The target was a MarR family winged helix-turn-helix transcriptional regulator from Flavobacteriaceae, possibly just one domain of the full protein. The site lay across its strands, the adjoining loops and parts of nearby helices, and the binder was a 93-residue helical minibinder.

Target sequence: MNVSTKKIKNELPLEIELGRTVSRFHWTLQNKSNRLLKPLGITTEHMRLLTLISYNEGCDQRFLVEETLKAKSGITALLDTMSKAGLLARVPSQKDGRTNLIYLTAKGKELQEKSIKVLIEAGESIIGDEDRDVLKKAIEQIQLFTERMLKSL

Starting binder: ELLTAAFAALSDEDQDAIRKLLGILIEAGVDPSEISEVLQFLIRLLNSPDPEDRRFARRFLRAAADADSEAELRRLLRRLRRYRRRRRRRRRR

Modelled complex:
Amino acid sequence: MNVSTKKIKNELPLEIELGRTVSRFHWTLQNKSNRLLKPLGITTEHMRLLTLISYNEGCDQRFLVEETLKAKSGITALLDTMSKAGLLARVPSQKDGRTNLIYLTAKGKELQEKSIKVLIEAGESIIGDEDRDVLKKAIEQIQLFTERMLKSL
Amino acid sequence: ELLTAAFAALSDEDQDAIRKLLGILIEAGVDPSEISEVLQFLIRLLNSPDPEDRRFARRFLRAAADADSEAELRRLLRRLRRYRRRRRRRRRR
Repeated sequence: MNVSTKKIKNELPLEIELGRTVSRFHWTLQNKSNRLLKPLGITTEHMRLLTLISYNEGCDQRFLVEETLKAKSGITALLDTMSKAGLLARVPSQKDGRTNLIYLTAKGKELQEKSIKVLIEAGESIIGDEDRDVLKKAIEQIQLFTERMLKSL
Repeated sequence: ELLTAAFAALSDEDQDAIRKLLGILIEAGVDPSEISEVLQFLIRLLNSPDPEDRRFARRFLRAAADADSEAELRRLLRRLRRYRRRRRRRRRR
């Protein structure tokens, strides 16, 4: 009912609190987004790949695995499904015939744009304009921490 | 990869034309290796400092979008390959 949790005197260490907070945000957003995307016939996983590819056309599967942190087999399955749906193509690299490069079709780009519009509209009801600078800094900080953790592995 | 940056450097209009061509080549059953050659060469032509290269690429993209048959598309692809050979001779290595 209330989202406040300030009654706890012994707060979690920041490292644990950050992970818990981001995880709850992620799953809440994913569940809501999947409901909103259902009329378009895609999931948030499809939309995430469409968006990532739309900014990086000509990338390979390794790039997608690295950027999503998903298992390689999971990325392959998503790419197979999306290719069957005519949203993208995988074409062999001329430099290395074993590597496939990934491009969106016009259908895939259109669906990416529709899906983003749906999610932006929903997000605008939650995030007001008045704190955009604070939000931008928070995003940058989470990205920085993510990169540090990737390097420490 | 370098091709990611080269594609990103294209105008929105040229990117959309490339995406449209990709769908056309897939629907026509063009071999993936040939699709790769065509896409990469066209991206290179659209980024070329030579205005003849850019004009040729845009004319090819328009003609492919308007092609009424697989036979017409195959003729366009042969024309593209001939242009690539002529271009390589001009550059000499």

All structures, and all verdicts on whether an edit helped, hurt or preserved binding, were computed rather than measured.

## Round 1: P32->Q

The binder's P32, in helix 3, rested against the target's P92. With P32->Q, the binder was predicted to bind no differently. Glutamine kept that contact, so the proline ring seemed dispensable. The starting sequence remained the working design.

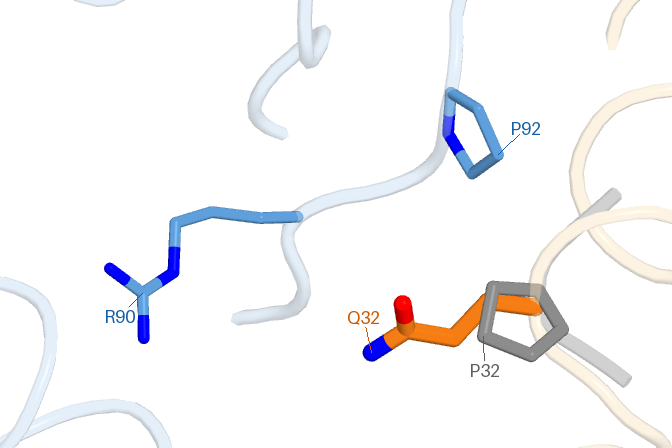
P32->Q near the target's R90 and P92, with the old side chain gray, the new one orange and target residues blue. Only one of the repeated predictions is pictured each time, with dashes for its possible hydrogen bonds; the text follows the consensus of the predictions, so the two can differ.

## Round 2: L3->D

L3, in binder helix 1, only grazed the target's E57, L101 and Y103. Upon L3->D, the complex was predicted to form more readily. Aspartate settled against L101, and the binder's F7 gained contact with the target's Y103. A smaller, polar residue may have let the helix sit more snugly. The edit entered the working design.

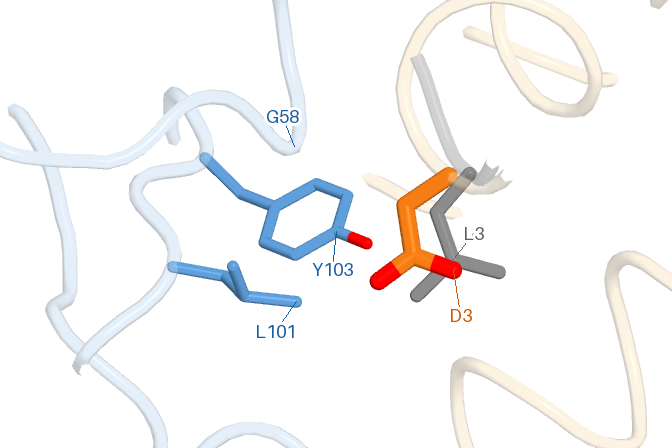
L3->D with the target's G58, L101 and Y103.

## Round 3: F7->M and R19->F

The binder's F7 lay against the target's E57 and Y103. R19, in binder helix 2, formed a salt bridge with E57 and ran along L104, T105, A106 and the like-charged K109. The predicted effect of F7->M with R19->F was much weaker binding.

The variant had no reliable placement on the target. Phenylalanine cannot form arginine's salt bridge and methionine has no aromatic ring, so either edit could have been responsible. Both were dropped.

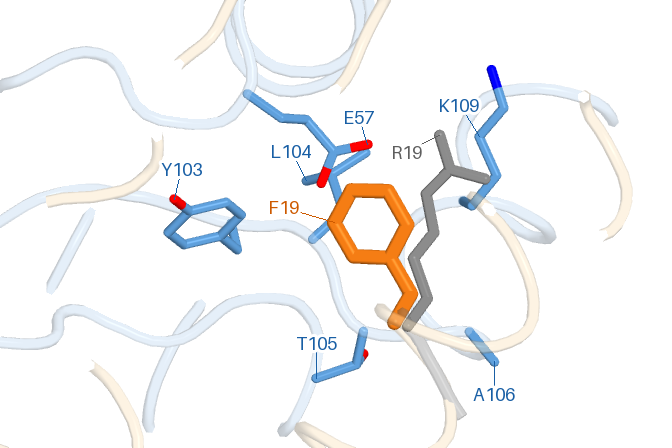
R19->F, overlaid on the earlier pose, with the target's E57, Y103, L104, T105, A106 and K109.

## Round 4: I26->M

I26, in binder helix 2, touched the target's A89. Given I26->M, the binder was expected to bind better. Methionine reached L88 as well as A89, probably because its longer, unbranched chain could stretch along the strand. The binder's R19 also gained a backbone-to-backbone hydrogen bond with A106, while P32 eased off the target's P92. M26 was carried forward.

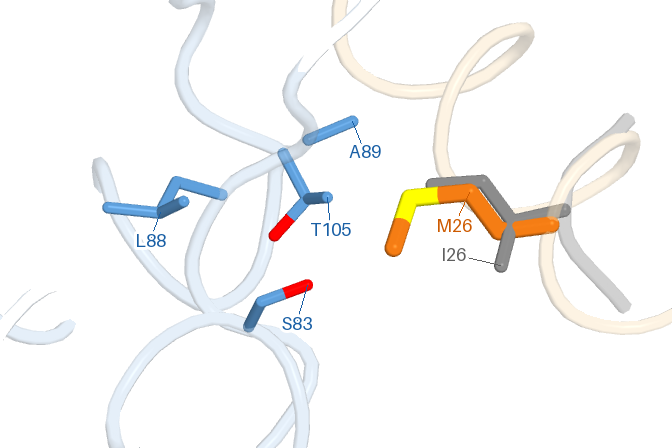
I26->M with the target's S83, L88, A89 and T105.

## Round 5: L39->F

L39, in binder helix 3, leaned on the target's Y103. Upon L39->F, the modelled complex formed less readily. Phenylalanine still met Y103, and the binder's P32 returned to P92, but its E1 came close to the target's D60, another negative charge. The bulkier ring may have nudged the binder into a less comfortable position. Leucine stayed.

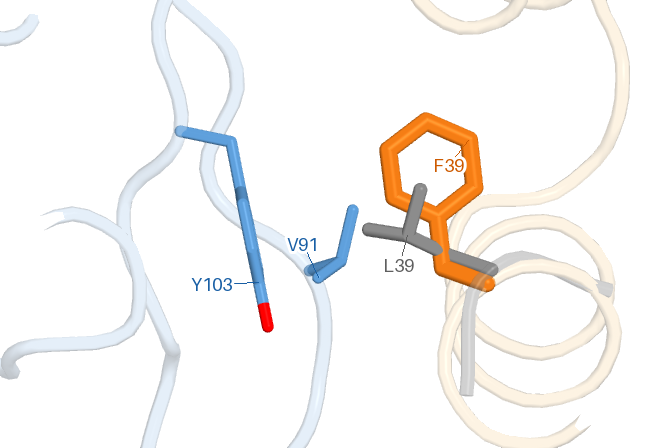
L39->F with the target's V91 and Y103.

## Round 6: D3->E

The binder's D3 sat against the target's L101. The predicted effect of D3->E was stronger binding. Glutamate held on to L101 and added G58 in a neighbouring loop. It kept the same charge and formed no salt bridge, so the extra methylene's reach was the likeliest explanation. E3 joined the working design.

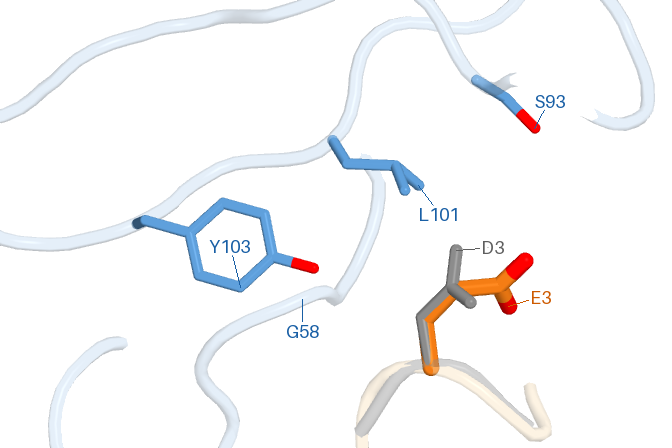
D3->E with the target's G58, S93, L101 and Y103.

## Round 7: K20->R

K20, in binder helix 2, just brushed the target's A106. A binder carrying K20->R was expected to bind about as well as before. Arginine stayed equally peripheral, and swapping one long cation for another apparently offered the target nothing new. The edit was not kept.

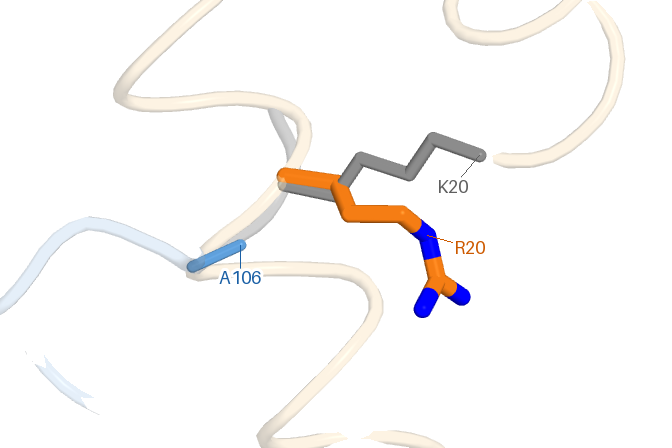
K20->R beside the target's A106.

## Round 8: L22->Y

L22, in binder helix 2, nestled among the target's A89, Y103 and T105. Upon L22->Y, the complex was predicted to form far less readily, and no dependable pose emerged. Tyrosine's rigid ring and hydroxyl were probably too much for a space that suited a compact aliphatic group. The working design kept L22.

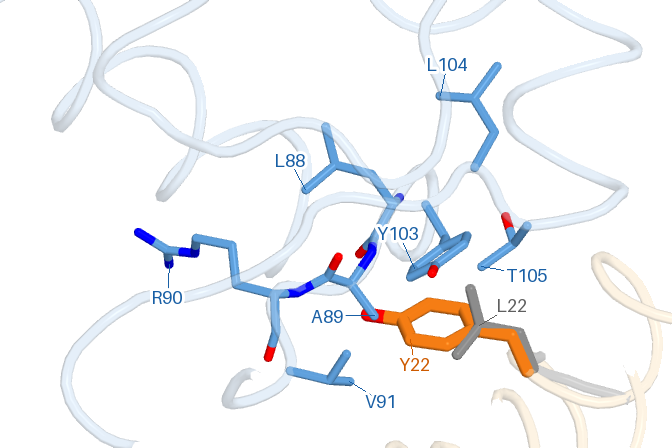
L22->Y, overlaid on the earlier pose, with the target's L88 to V91 and Y103 to T105.

## Round 9: E1->D and R19->Q

E1, at the binder's N-terminus, hardly touched the target's K95. R19 had its salt bridge to E57, its backbone hydrogen bond to A106, and contacts with L104 to A106 and K109. The computed effect of E1->D with R19->Q was far weaker binding.

The variant could not be placed with confidence, and it was discarded. Glutamine is shorter than arginine and uncharged, so the lost salt bridge was the natural suspect, as in round 3. However, R19 was not changed alone in either round.

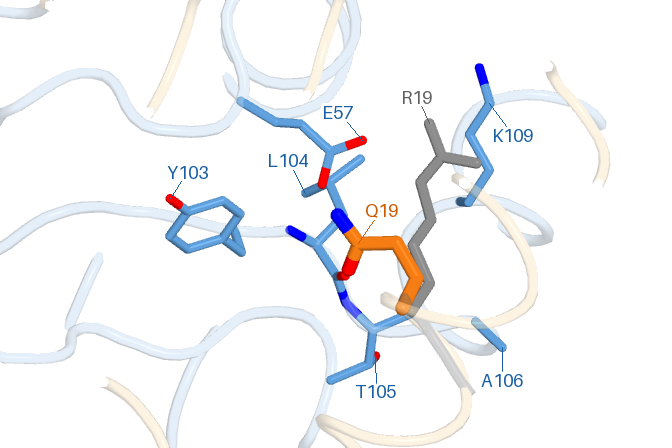
R19->Q, overlaid on the earlier pose, with the target's E57, Y103, L104, T105, A106 and K109.

## Round 10: K20->E and S36->G

The binder's K20 still only brushed the target's A106. S36, in binder helix 3, contacted V91 and P92 and hydrogen-bonded to Q94 and the P92 backbone. Given K20->E and S36->G, the binder was predicted to bind better.

E20 remained marginal, and G36 only skimmed V91, P92 and Q94. Meanwhile the binder's Q40 gained hydrogen bonds to the backbones of P92 and Q94, and its T4 picked up contact with N56. Removing the serine side chain may have let Q40 take over, while glutamate may have suited the region near the target's K109. Their contributions could not be separated, and both were carried forward.

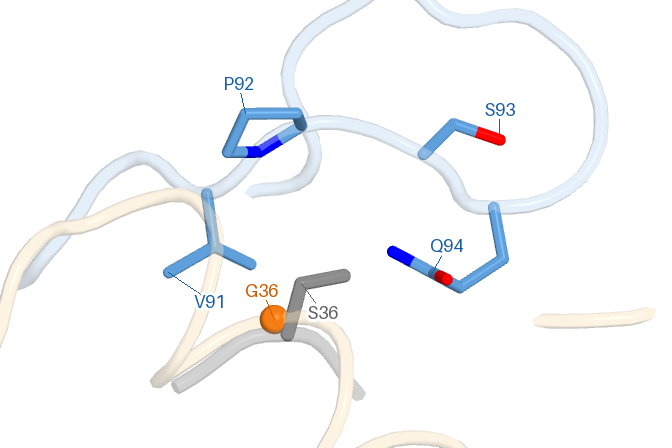
S36->G with the target's V91, P92, S93 and Q94.

## Round 11: F7->L and M26->L

The binder's F7 contacted the target's E57 and Y103, and M26 spanned L88 and A89. Upon F7->L and M26->L, the modelled complex formed much less readily.

L7 kept both partners, but L26 reached only A89. The binder also lost E3's contact with G58, T4's with C59, and Q40's hydrogen bond to the P92 backbone. Two shorter side chains seemed to loosen the fit broadly, though neither could be blamed individually. Both edits were set aside.

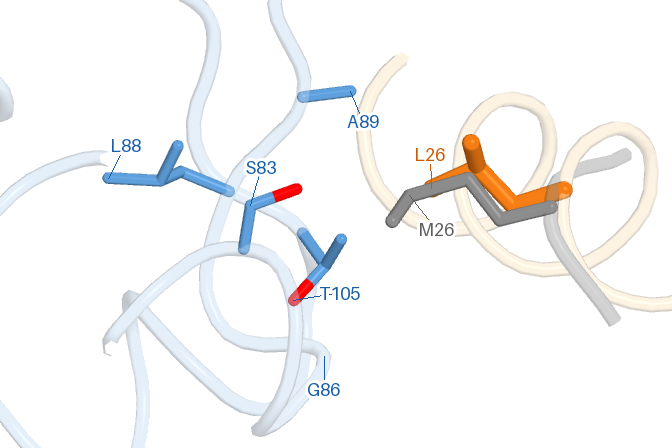
M26->L with the target's S83, G86, L88, A89 and T105.

## Round 12: S33->K

S33, in binder helix 3, lay at the fringe of the target's P92 and Q94. The predicted effect of S33->K was neither stronger nor weaker binding. Lysine only grazed P92, and its charge found no evident partner. Serine stayed.

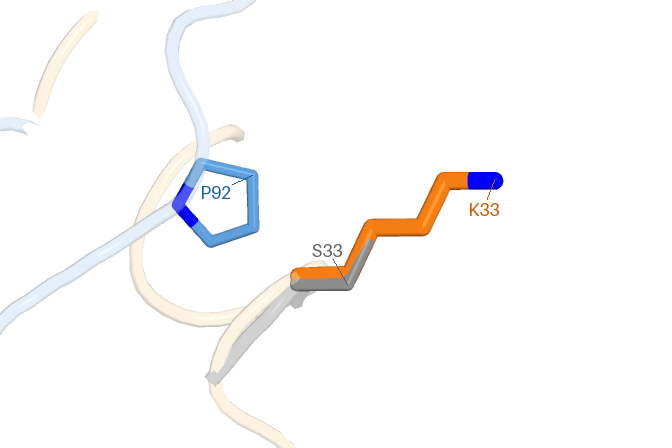
S33->K beside the target's P92.

## Round 13: I35->M

I35, in binder helix 3, pressed against the target's V91. With I35->M, the binder was expected to bind no differently. Methionine covered the same valine and reached nothing further, suggesting that either hydrophobic shape would do. The working design retained I35.

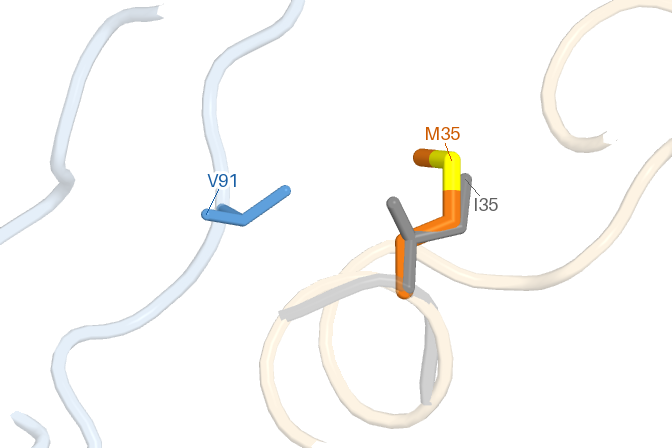
I35->M beside the target's V91.

## Round 14: E37->A

E37, in binder helix 3, rested on the target's Q94. Upon E37->A, the complex was predicted to form about as readily. Alanine all but gave up that contact, which implied that it had contributed little. The edit was not adopted.

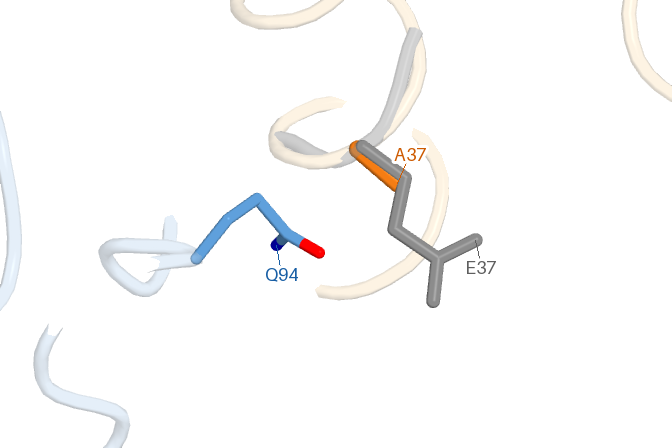
E37->A beside the target's Q94.

## Round 15: E1->Q

The binder's E1 had no persistent contact with the target. The expected effect of E1->Q was essentially unchanged binding. Glutamine lightly touched the target's G58 and D60, but the terminus was probably too loosely engaged for its charge to matter. E1 stayed.

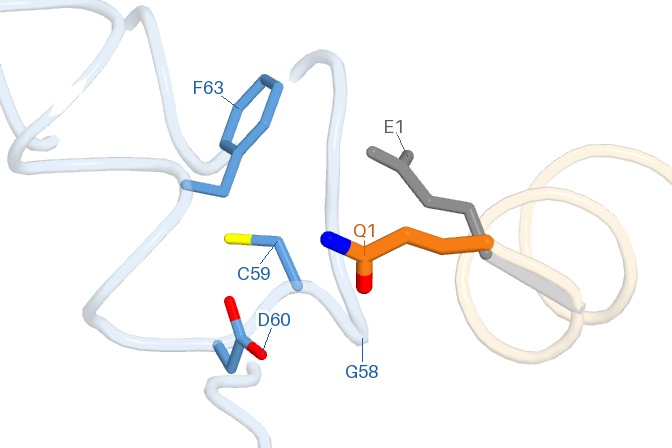
E1->Q with the target's G58, C59, D60 and F63.

## Round 16: E1->Q and P32->Q

The binder's E1 still lacked a regular partner, and P32 only skirted the target's R90, V91 and P92. Given E1->Q and P32->Q, the binder was predicted to bind much as before.

Q1 hydrogen-bonded to D60, and Q32 to the R90 backbone. Bonds at the rim may do little more than replace bonds to water, which would fit the neutral result of each edit alone. Neither was kept.

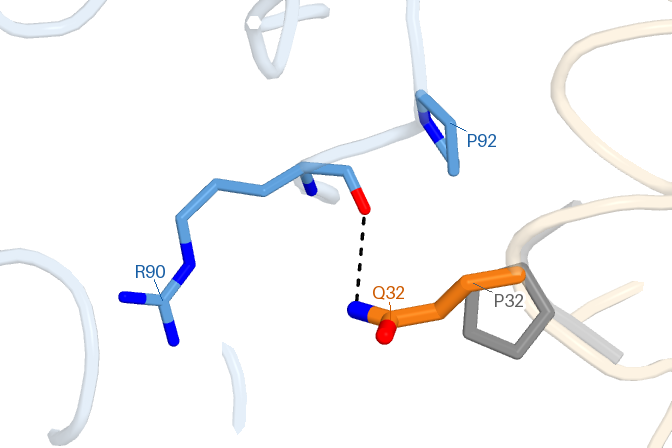
P32->Q with the target's R90 and P92.

## The design and its interface

The best design overall came from round 10 and carried L3->E, K20->E, I26->M and S36->G. It was predicted to bind far better than the start, with a confidently modelled interface.

Final binder: ELETAAFAALSDEDQDAIRELLGILMEAGVDPSEIGEVLQFLIRLLNSPDPEDRRFARRFLRAAADADSEAELRRLLRRLRRYRRRRRRRRRR

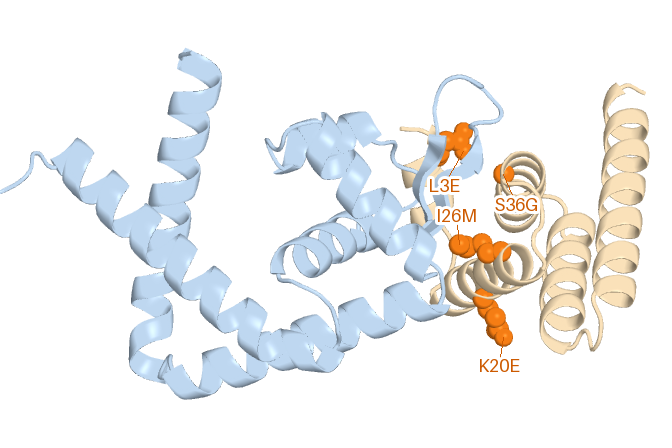
The whole final complex, with the target pale blue, the binder pale orange and side chains that differ from the start as orange spheres.

The predictions favored a close-fitting hydrophobic layer over the target's strands. The binder's F7, L22, L39 and I43 gathered around Y103, a long, flexible M26 reached L88 and A89, and isoleucine or methionine at 35 covered V91.

Around that layer, they favored glutamate at binder position 3 against G58 and L101, arginine at 19 paired with E57, and Q40 bonding to the target's P92 and Q94 backbones. G36 and E20 were favored as a pair, while positions 1, 32, 33 and 37 tolerated their individual edits without gain.

The predictions argued against aromatic bulk at 39 and especially at 22, and against shortening 7 and 26 together. Keeping R19 also looked prudent, although that evidence came only from paired edits.